# Side-chain replacements in a minibinder against gastrotropin

A tyrosine on one strand of gastrotropin stands out at this binding site, offering both an aromatic face for packing and a hydroxyl for hydrogen bonding. The target is gastrotropin isoform X1 from Anatidae, and the binder is a 66-residue, three-helix protein.

Target sequence: MKLLQEPCLQLCQSVSQGNSRWIQRMICGLKEIRCVAILHYQPHLQGNMAFTGKYEFESDENYDDFVKAIGLPSEKVEMGRNCKIVTEVVQNGNDFTWTQHFPGGRTTTNTFTIGKEADMETMGGKKFKATVKMEGGKVVADFPNYHHTAEIAGGKLVELSTASGVTYKRTSKKIA

Starting binder: EESEFDEFFRFLMEHIKRVLRERGFNEELLVAAAFVFNRFFGGFPFPDLVELVEEVEEEIEEERRQ

Folding the sequences together gives this model.
């Protein structure tokens, strides 16, 4: 026990001294797993399908501020207020199929596995690569200037997006 | 033809391009555009926003060559 803890602790401290905060957190997380692996077993039964469902946009926060900032005409602001995205999630363990149904019949489907780089596509057809993570029961997508999370809270899909210290929150009710 | 919502999306894309061209790429405007993309195009707005910025930059550069 002492021998295992000392090598793990030394490695984490050494890396923390010489590396960015990003690398430090990653390596310390791995060290915690190795250092406590003999002390814990964490079943993931409740998380294996926690996101599975069909969710219809219900509400958001600060919509009026964003459309005002881009000067969207009042008629278009009201059209946009009535837009309801339906998000359909099929989760099998760490494997996700995330489908978004937009008004007008457009659909975007992305398939990814937690922790594995995936080829992704936006509704506009723009392709990109992302590694989606799971942290504390939340699905997390992180980009240099954009942080996005999704979680199930009160049976609803709650998505939180942060850019430059400004946050947008979207809540969708489960319909299937 | 196009659905009313397809016309809305086209209007929105052109509107954001025009605003970016007229006001520049300031942080507040880019953040607002990103969240409008999030609201209507799903949770990954950055690739689409970057495309619009690149289109505006290209259009400005072409005009300077004339």
């Amino acid at each position: 026990m002492k021998l295992l803890q000392e090598p793990c602790l030394q490695l984490c401290q050494s890396v923390s001294q010489g590396n960015s905060r990003w690398i430090q957190r990653m390596i310390c997380g791995l060290k915690e797993i190795r250092c406590v692996a003999i002390l814990h077993y964490q079943p993931h039964l409740q998380g294996n399908m926690a996101f599975t469902g069909k969710y219809e946009f219900e509400s958001d926060e600060n919509y009026d501020d964003f459309v005002k900032a881009i000067g969207l005409p009042s008629e278009k602001v009201e059209m946009g207020r009535n837009c309801k995205i339906v998000t359909e999630v099929v989760q099998n363990g760490n494997d996700f199929t995330w489908t978004q149904h937009f008004p007008g019949g457009r659909t975007t489907t992305n398939t990814f596995t937690i922790g594995k780089e995936a080829d992704m596509e936006t509704m506009g057809g723009k392709k990109f690569k992302a590694t989606v993570k799971m942290e504390g029961g939340k699905v997390v997508a992180d980009f240099p200037n954009y942080h996005h999370t999704a979680e199930i809270a009160g049976g609803k899909l709650v998505e939180l997006s942060t850019a430059s210290g400004v946050t947008y929150k979207r809540t969708s009710k489960k319909i299937a | 033809e196009e659905s009313e919502f397809d016309e809305f999306f086209r209007f929105l894309m052109e509107h954001i391009k025009r605003v970016l061209r007229e006001r520049g790429f300031n942080e507040e405007l880019l953040v607002a555009a990103a969240f409008v993309f999030n609201r209507f195009f799903g949770g990954f707005p950055f690739p689409d926003l970057v495309e619009l910025v690149e289109e505006v930059e290209e259009e400005i550069e072409e005009e300077r060559r004339q």

The tyrosine, target Y146, meets binder F35, N38, G43 and P45. Binder helix 1 runs along target I70, L72 and M79, helix 2 lies against F66 and Y168, and helix 3 reaches T122 and K126.

All structures and outcomes here are computed from modelled interfaces, not measured. Each step makes paired replacements in the binder and is compared with the current lead, initially the starting design.

## Step 1: F9W/R39M

F9W/R39M comes out behind in the prediction. Binder W9 keeps target M123 and adds G124. Binder M39 still packs against target Y63 and Y168, but gives up F57, the salt bridge to D60 and hydrogen bonds to the backbone of G80, R81 and C83. Methionine cannot reproduce arginine's polar network, a plausible cause of the decline.

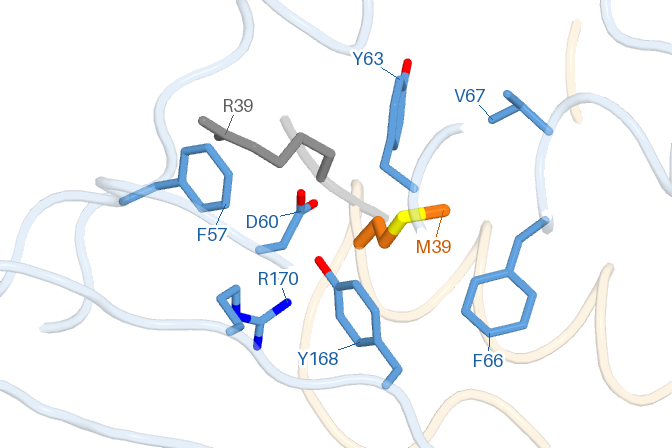
R39M near target D60, Y63 and Y168, with the old side chain gray, the new one orange and target residues blue. In every panel, a dashed line is a polar contact in that particular model; the description keeps to bonds found in a majority of the models.

## Step 2: E27D/F44Y

With E27D/F44Y, the prediction falls far behind and yields no reliable pose. In the lead, binder E27 hydrogen-bonds to target S164, and F44 sits among target M120, F128, A141 and F143. Aspartate may lack the reach, or tyrosine's hydroxyl may fit poorly.

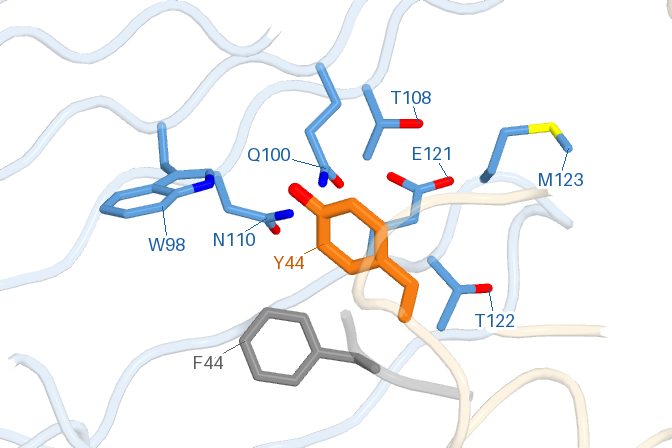
F44Y overlaid on the earlier pose, near target W98, Q100 and T122.

## Step 3: F44L/D48E

F44L/D48E comes out level, so the lead stays. Binder L44 retains only target F143 from the phenylalanine's pocket. The longer E48 preserves the hydrogen bond to target T122 and also touches K126, which may offset that loss.

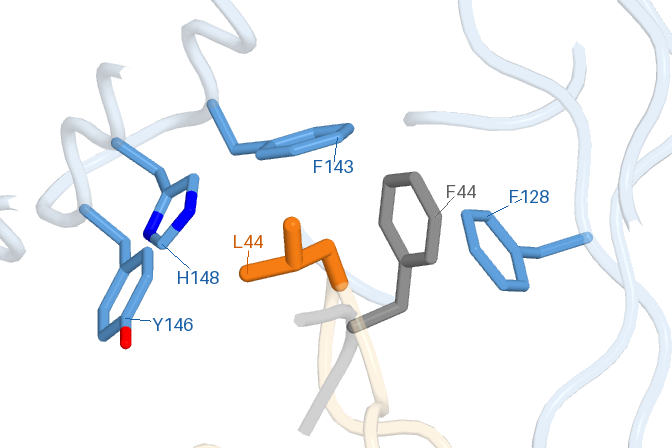
F44L near target F128, F143 and Y146.

## Step 4: E4V/G43F

The prediction is essentially unchanged by E4V/G43F, and neither replacement is kept. Binder V4 only grazes target M79, against which E4 packs. Binder F43 keeps the backbone hydrogen bond to target Y146 and adds packing with M120, A141 and H148, while binder N38 loses a hydrogen bond to target R170. A ring fits here without evident net benefit.

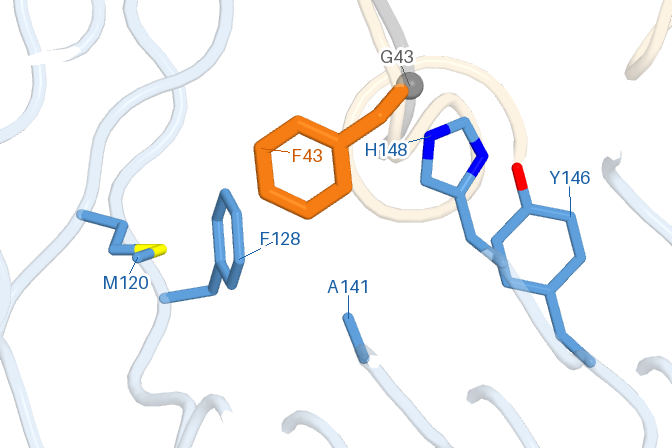
G43F near target M120, A141 and H148.

## Step 5: F44Q/D48E

F44Q/D48E comes out ahead in the prediction and becomes the current lead. Binder Q44 keeps target F128 and F143, trading M120 and A141 for Y146. Binder E48 holds target T122, touches K126 and gains a hydrogen bond to the G124 backbone.

Since D48E also appears in the level step 3, the difference points to glutamine at position 44, at least alongside E48. Its slender, flexible side chain may lie among the target's rings more easily than branched leucine.

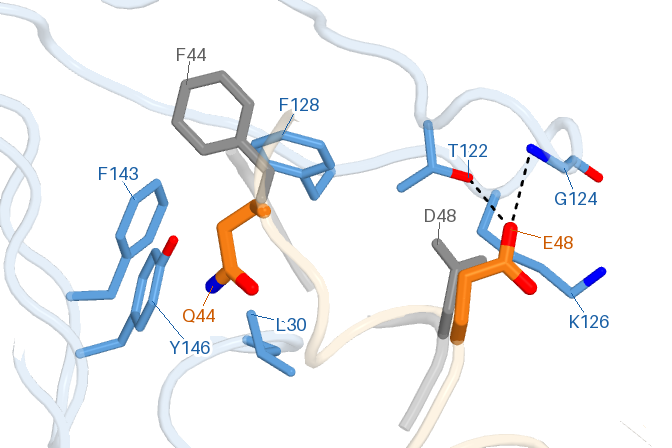
F44Q/D48E near target T122, G124, K126, F128, F143 and Y146.

## Step 6: H15Y/F46Y

H15Y/F46Y lands far behind, without a dependable model of the complex. In the lead, binder H15 hydrogen-bonds to the backbone of target I70 and G71, a geometry tyrosine is unlikely to match. Binder F46 rests against target W22, M26, Y146 and A163, where an added hydroxyl could also be costly.

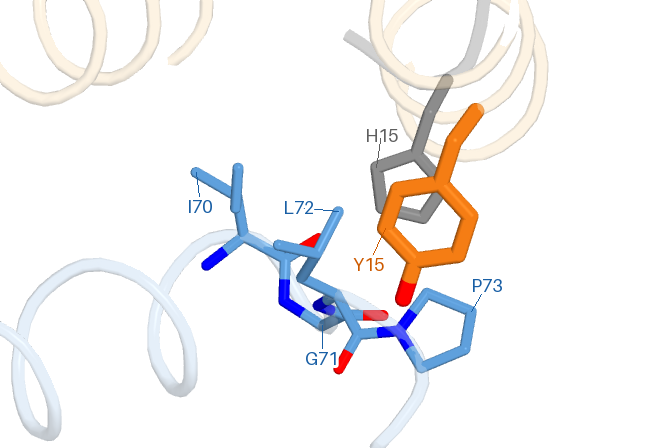
H15Y overlaid on the earlier pose, near target I70, G71 and L72.

## Step 7: L12F/E57L

The prediction puts L12F/E57L ahead, and both replacements are carried forward. Binder L12 only brushes target I70 and L72, whereas F12 packs against I70. Likewise, binder L57 turns the glutamate's marginal contact with target L11 and V15 into nonpolar packing. Both seem to fill loose hydrophobic contacts, though their contributions cannot be separated.

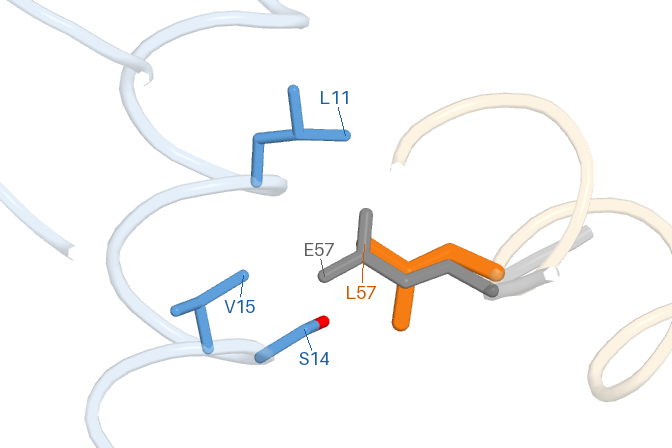
E57L near target L11, S14 and V15.

## Step 8: H15F/E54K

H15F/E54K comes out far behind, and its placement on the target is uncertain. Phenylalanine cannot make binder H15's hydrogen bonds to the backbone of target I70 and G71. Binder E54 forms a salt bridge with target K31, so lysine would bring like charges together. Either could be responsible.

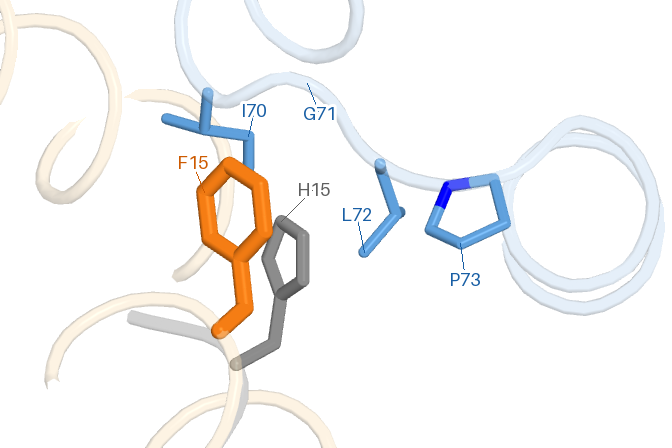
H15F overlaid on the earlier pose, near target I70, G71 and L72.

## Step 9: E27K/G43D

E27K/G43D trails far behind in the prediction, with no trustworthy pose. Binder E27 now hydrogen-bonds to target S20 and S164, an acceptor role lysine cannot fill. Binder G43 bonds through its backbone to target Q100. Phenylalanine is tolerated there in step 4, so aspartate's charge is a likelier difficulty than its size.

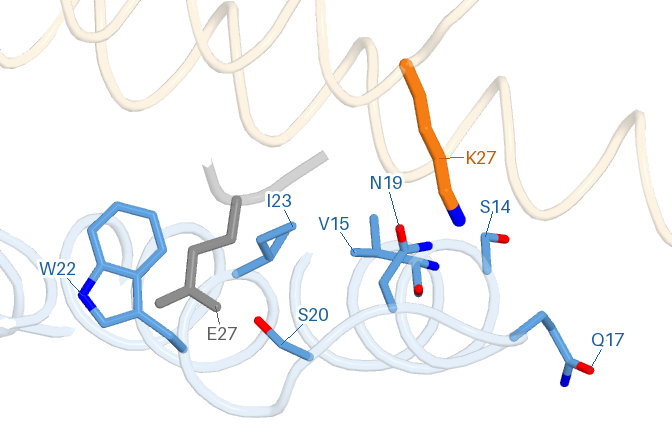
E27K overlaid on the earlier pose, near target S20, W22 and I23.

## Step 10: L29T/P45E

For L29T/P45E, the result is far behind the lead, and no binding mode is firmly predicted. In the lead, binder L29 packs against target I70, and P45 against target Y146. Both replacements make nonpolar contacts more polar, and removing proline may also loosen the start of helix 3.

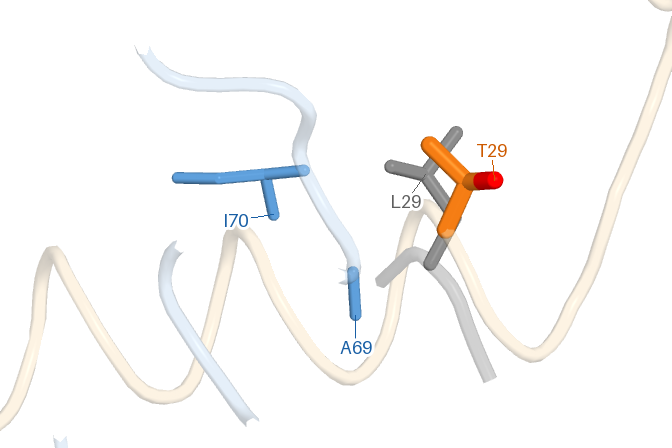
L29T overlaid on the earlier pose, near target A69 and I70.

## Step 11: L29I/A32G

L29I/A32G is about even with the lead and is not adopted. Binder I29 only skims target A69 and I70, and G32 largely gives up the alanine's packing with target F66. Binder R23 loses its hydrogen bond to the target A69 backbone, while binder E28 and L30 pick up target A69 and W22, respectively, perhaps compensating.

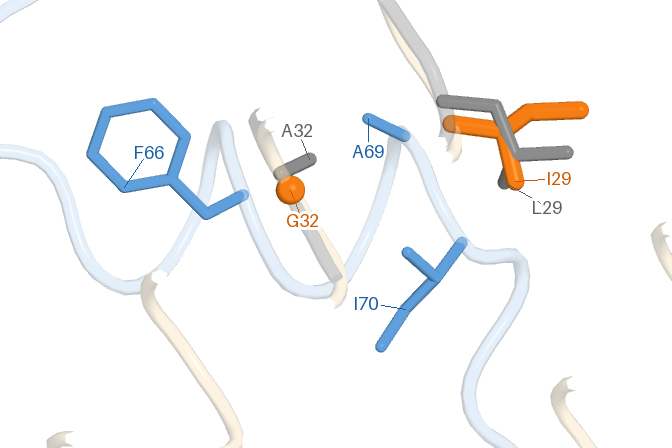
L29I/A32G near target F66, A69 and I70.

## Step 12: F8L/F11E

F8L/F11E comes out far behind in the prediction, and the binder shifts position. In the lead, binder F8 covers target K76 and M79, and F11 covers P73 and K76. Neither L8 nor E11 holds a consistent contact, and binder F35 loses target Y146. The rings probably help seat helix 1 on proline, methionine and the nonpolar stem of lysine.

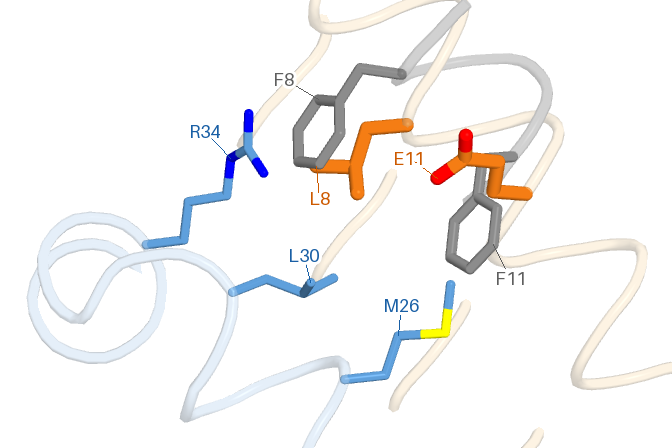
F8L/F11E with the old binder overlaid on the new pose, near target M26, L30 and R34.

## Step 13: D6S/F12D

The prediction places D6S/F12D far behind and does not settle on a pose. Serine removes the charge behind binder D6's salt bridge with target R106. Aspartate at binder position 12 would put a carboxylate where phenylalanine meets nonpolar target I70, an unfavorable setting for charge.

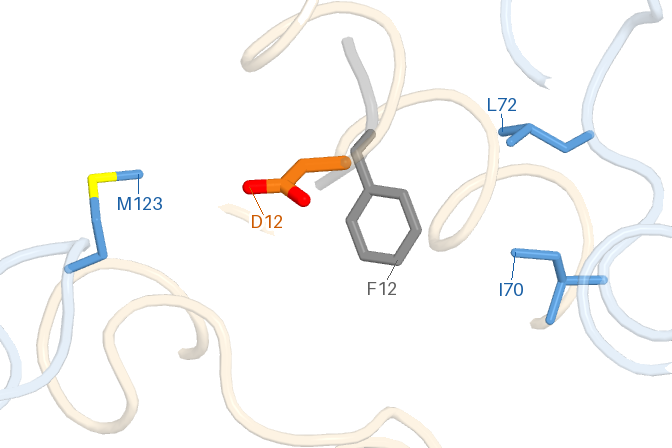
F12D overlaid on the earlier pose, near target I70, L72 and M123.

## Step 14: F5Y/E54R

F5Y/E54R finishes far behind, leaving the bound arrangement in doubt. Binder F5 nestles against target F102, P103 and M123, whose side chains offer a hydroxyl little. Arginine at binder position 54, like lysine in step 8, would replace attraction to target K31 with repulsion.

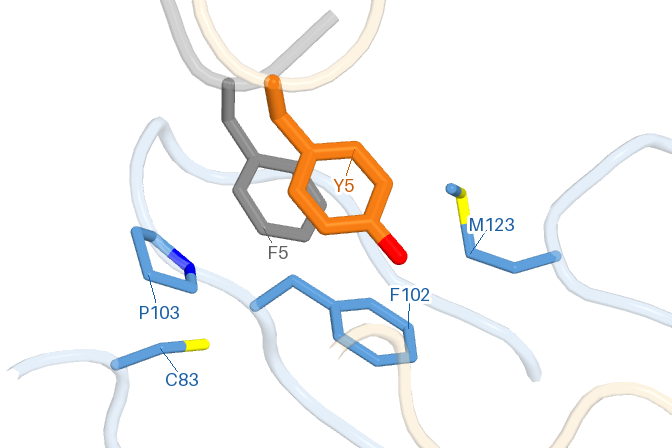
F5Y overlaid on the earlier pose, near target F102, P103 and M123.

## Step 15: F12I/E27N

F12I/E27N comes out far behind in the prediction. Binder I12 packs against target L72 instead of I70. Binder N27 retains target W22 and the hydrogen bond to S164, but loses I23 and the bond to S20. Shorter side chains may account for this, although the contact changes are modest for so large a decline.

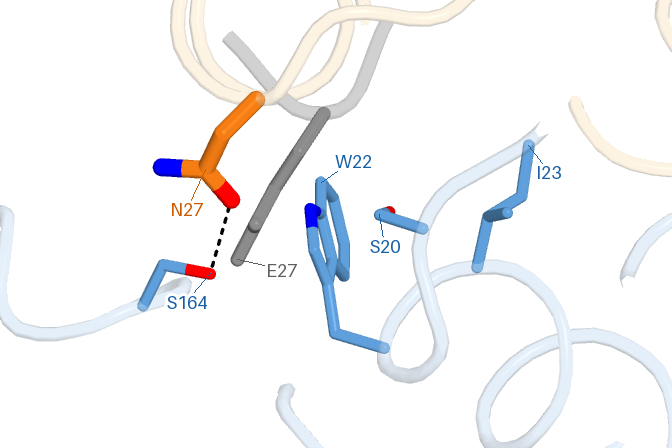
E27N near target S20, W22, I23 and S164.

## Step 16: Q44R/P47M

With Q44R/P47M, the design drops far behind and cannot be placed reliably. Arginine brings length and charge to where binder Q44 meets target F128, F143 and Y146. Methionine replaces the compact, rigid P47 against target T122 and F128. Either may disturb this junction of loop and helix.

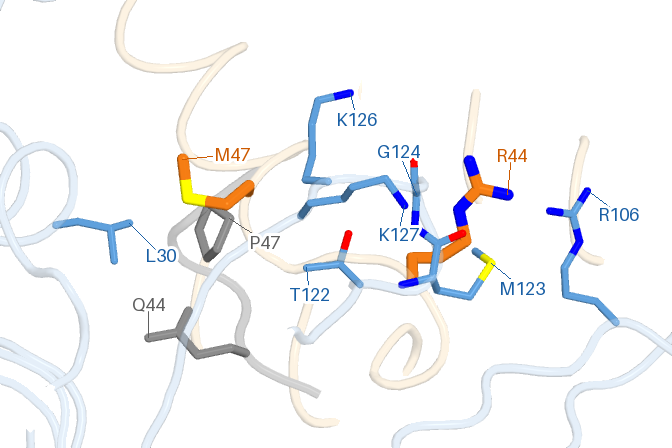
Q44R/P47M overlaid on the earlier pose, near target T122, M123 and K126.

## Step 17: I16M/F40I

I16M/F40I comes out level in the prediction, leaving the lead in place. Binder M16 packs against target I70 as isoleucine does. Binder I40 keeps target G80 and exchanges Y63 and L72 for C83, which binder F5 and F8 also reach. These positions appear to allow some variety in hydrophobic shape.

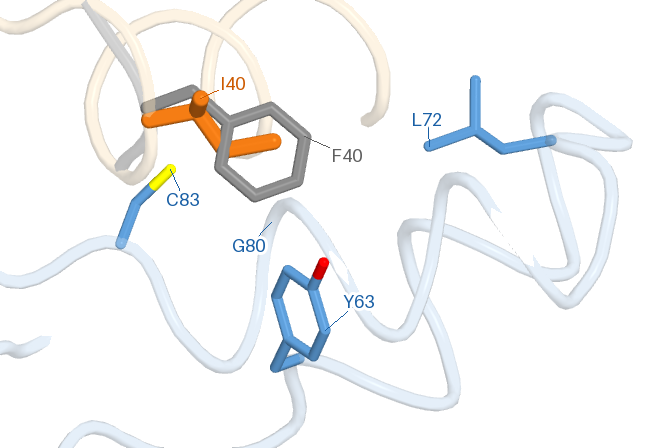
F40I near target Y63, L72, G80 and C83.

## Step 18: L29E/F35L

L29E/F35L falls far behind, with no credible pose. Glutamate would set a charge against target I70. Binder F35 spans target F66, Y146, Y168 and the S161–T167 hairpin, a broad pocket that leucine probably underfills.

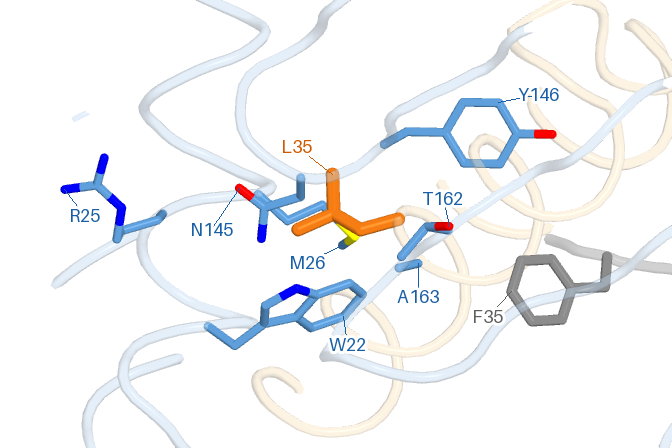
F35L overlaid on the earlier pose, near target Y146, T162 and A163.

## What the predictions favor at this site

The best design is the lead from step 7, carrying L12F/F44Q/D48E/E57L. It comes out far ahead of the start in the prediction, with a confidently modelled interface.

Final binder: EESEFDEFFRFFMEHIKRVLRERGFNEELLVAAAFVFNRFFGGQPFPELVELVEEVLEEIEEERRQ

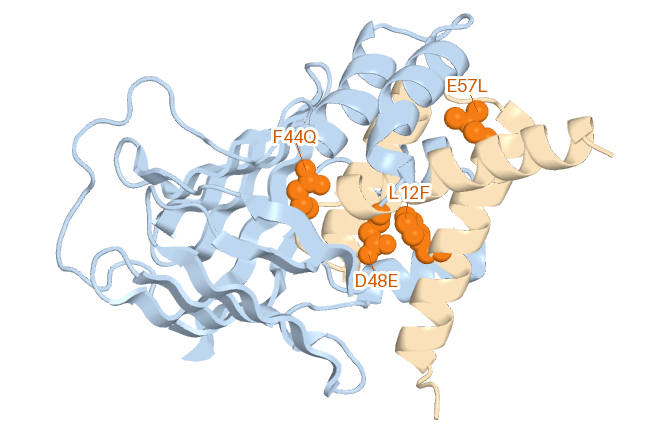
The final complex, with the target pale blue, the binder pale orange and side chains that differ from the start as orange spheres.

Because replacements come in pairs, preferences at single positions remain inferences. The predictions favor a hydrophobic core of contacts, with binder F35 in the pocket beside target Y146 and phenylalanines at binder positions 5, 8, 11 and 12 along helix 1. They also favor nonpolar residues at binder position 29, facing target I70, and position 57, facing target L11 and V15. Binder positions 16 and 40 accept the alternative hydrophobic residues tried.

The favored polar contacts appear to depend on reach and charge. Binder R39 pairs with target D60 and nearby backbone, H15 with the I70–G71 backbone, and E27 with S20 and S164. Binder D6 and E54 complement target R106 and K31. Beside the target's aromatic cluster, the preferred arrangement is binder Q44 with E48, keeping P45 and P47.

The predictions argue against shortening E27, removing the charge of R39, reversing that of E54 or replacing H15 with a larger ring. Designs that add hydroxyls to the packed phenylalanines, or place acids against target I70, also fare poorly.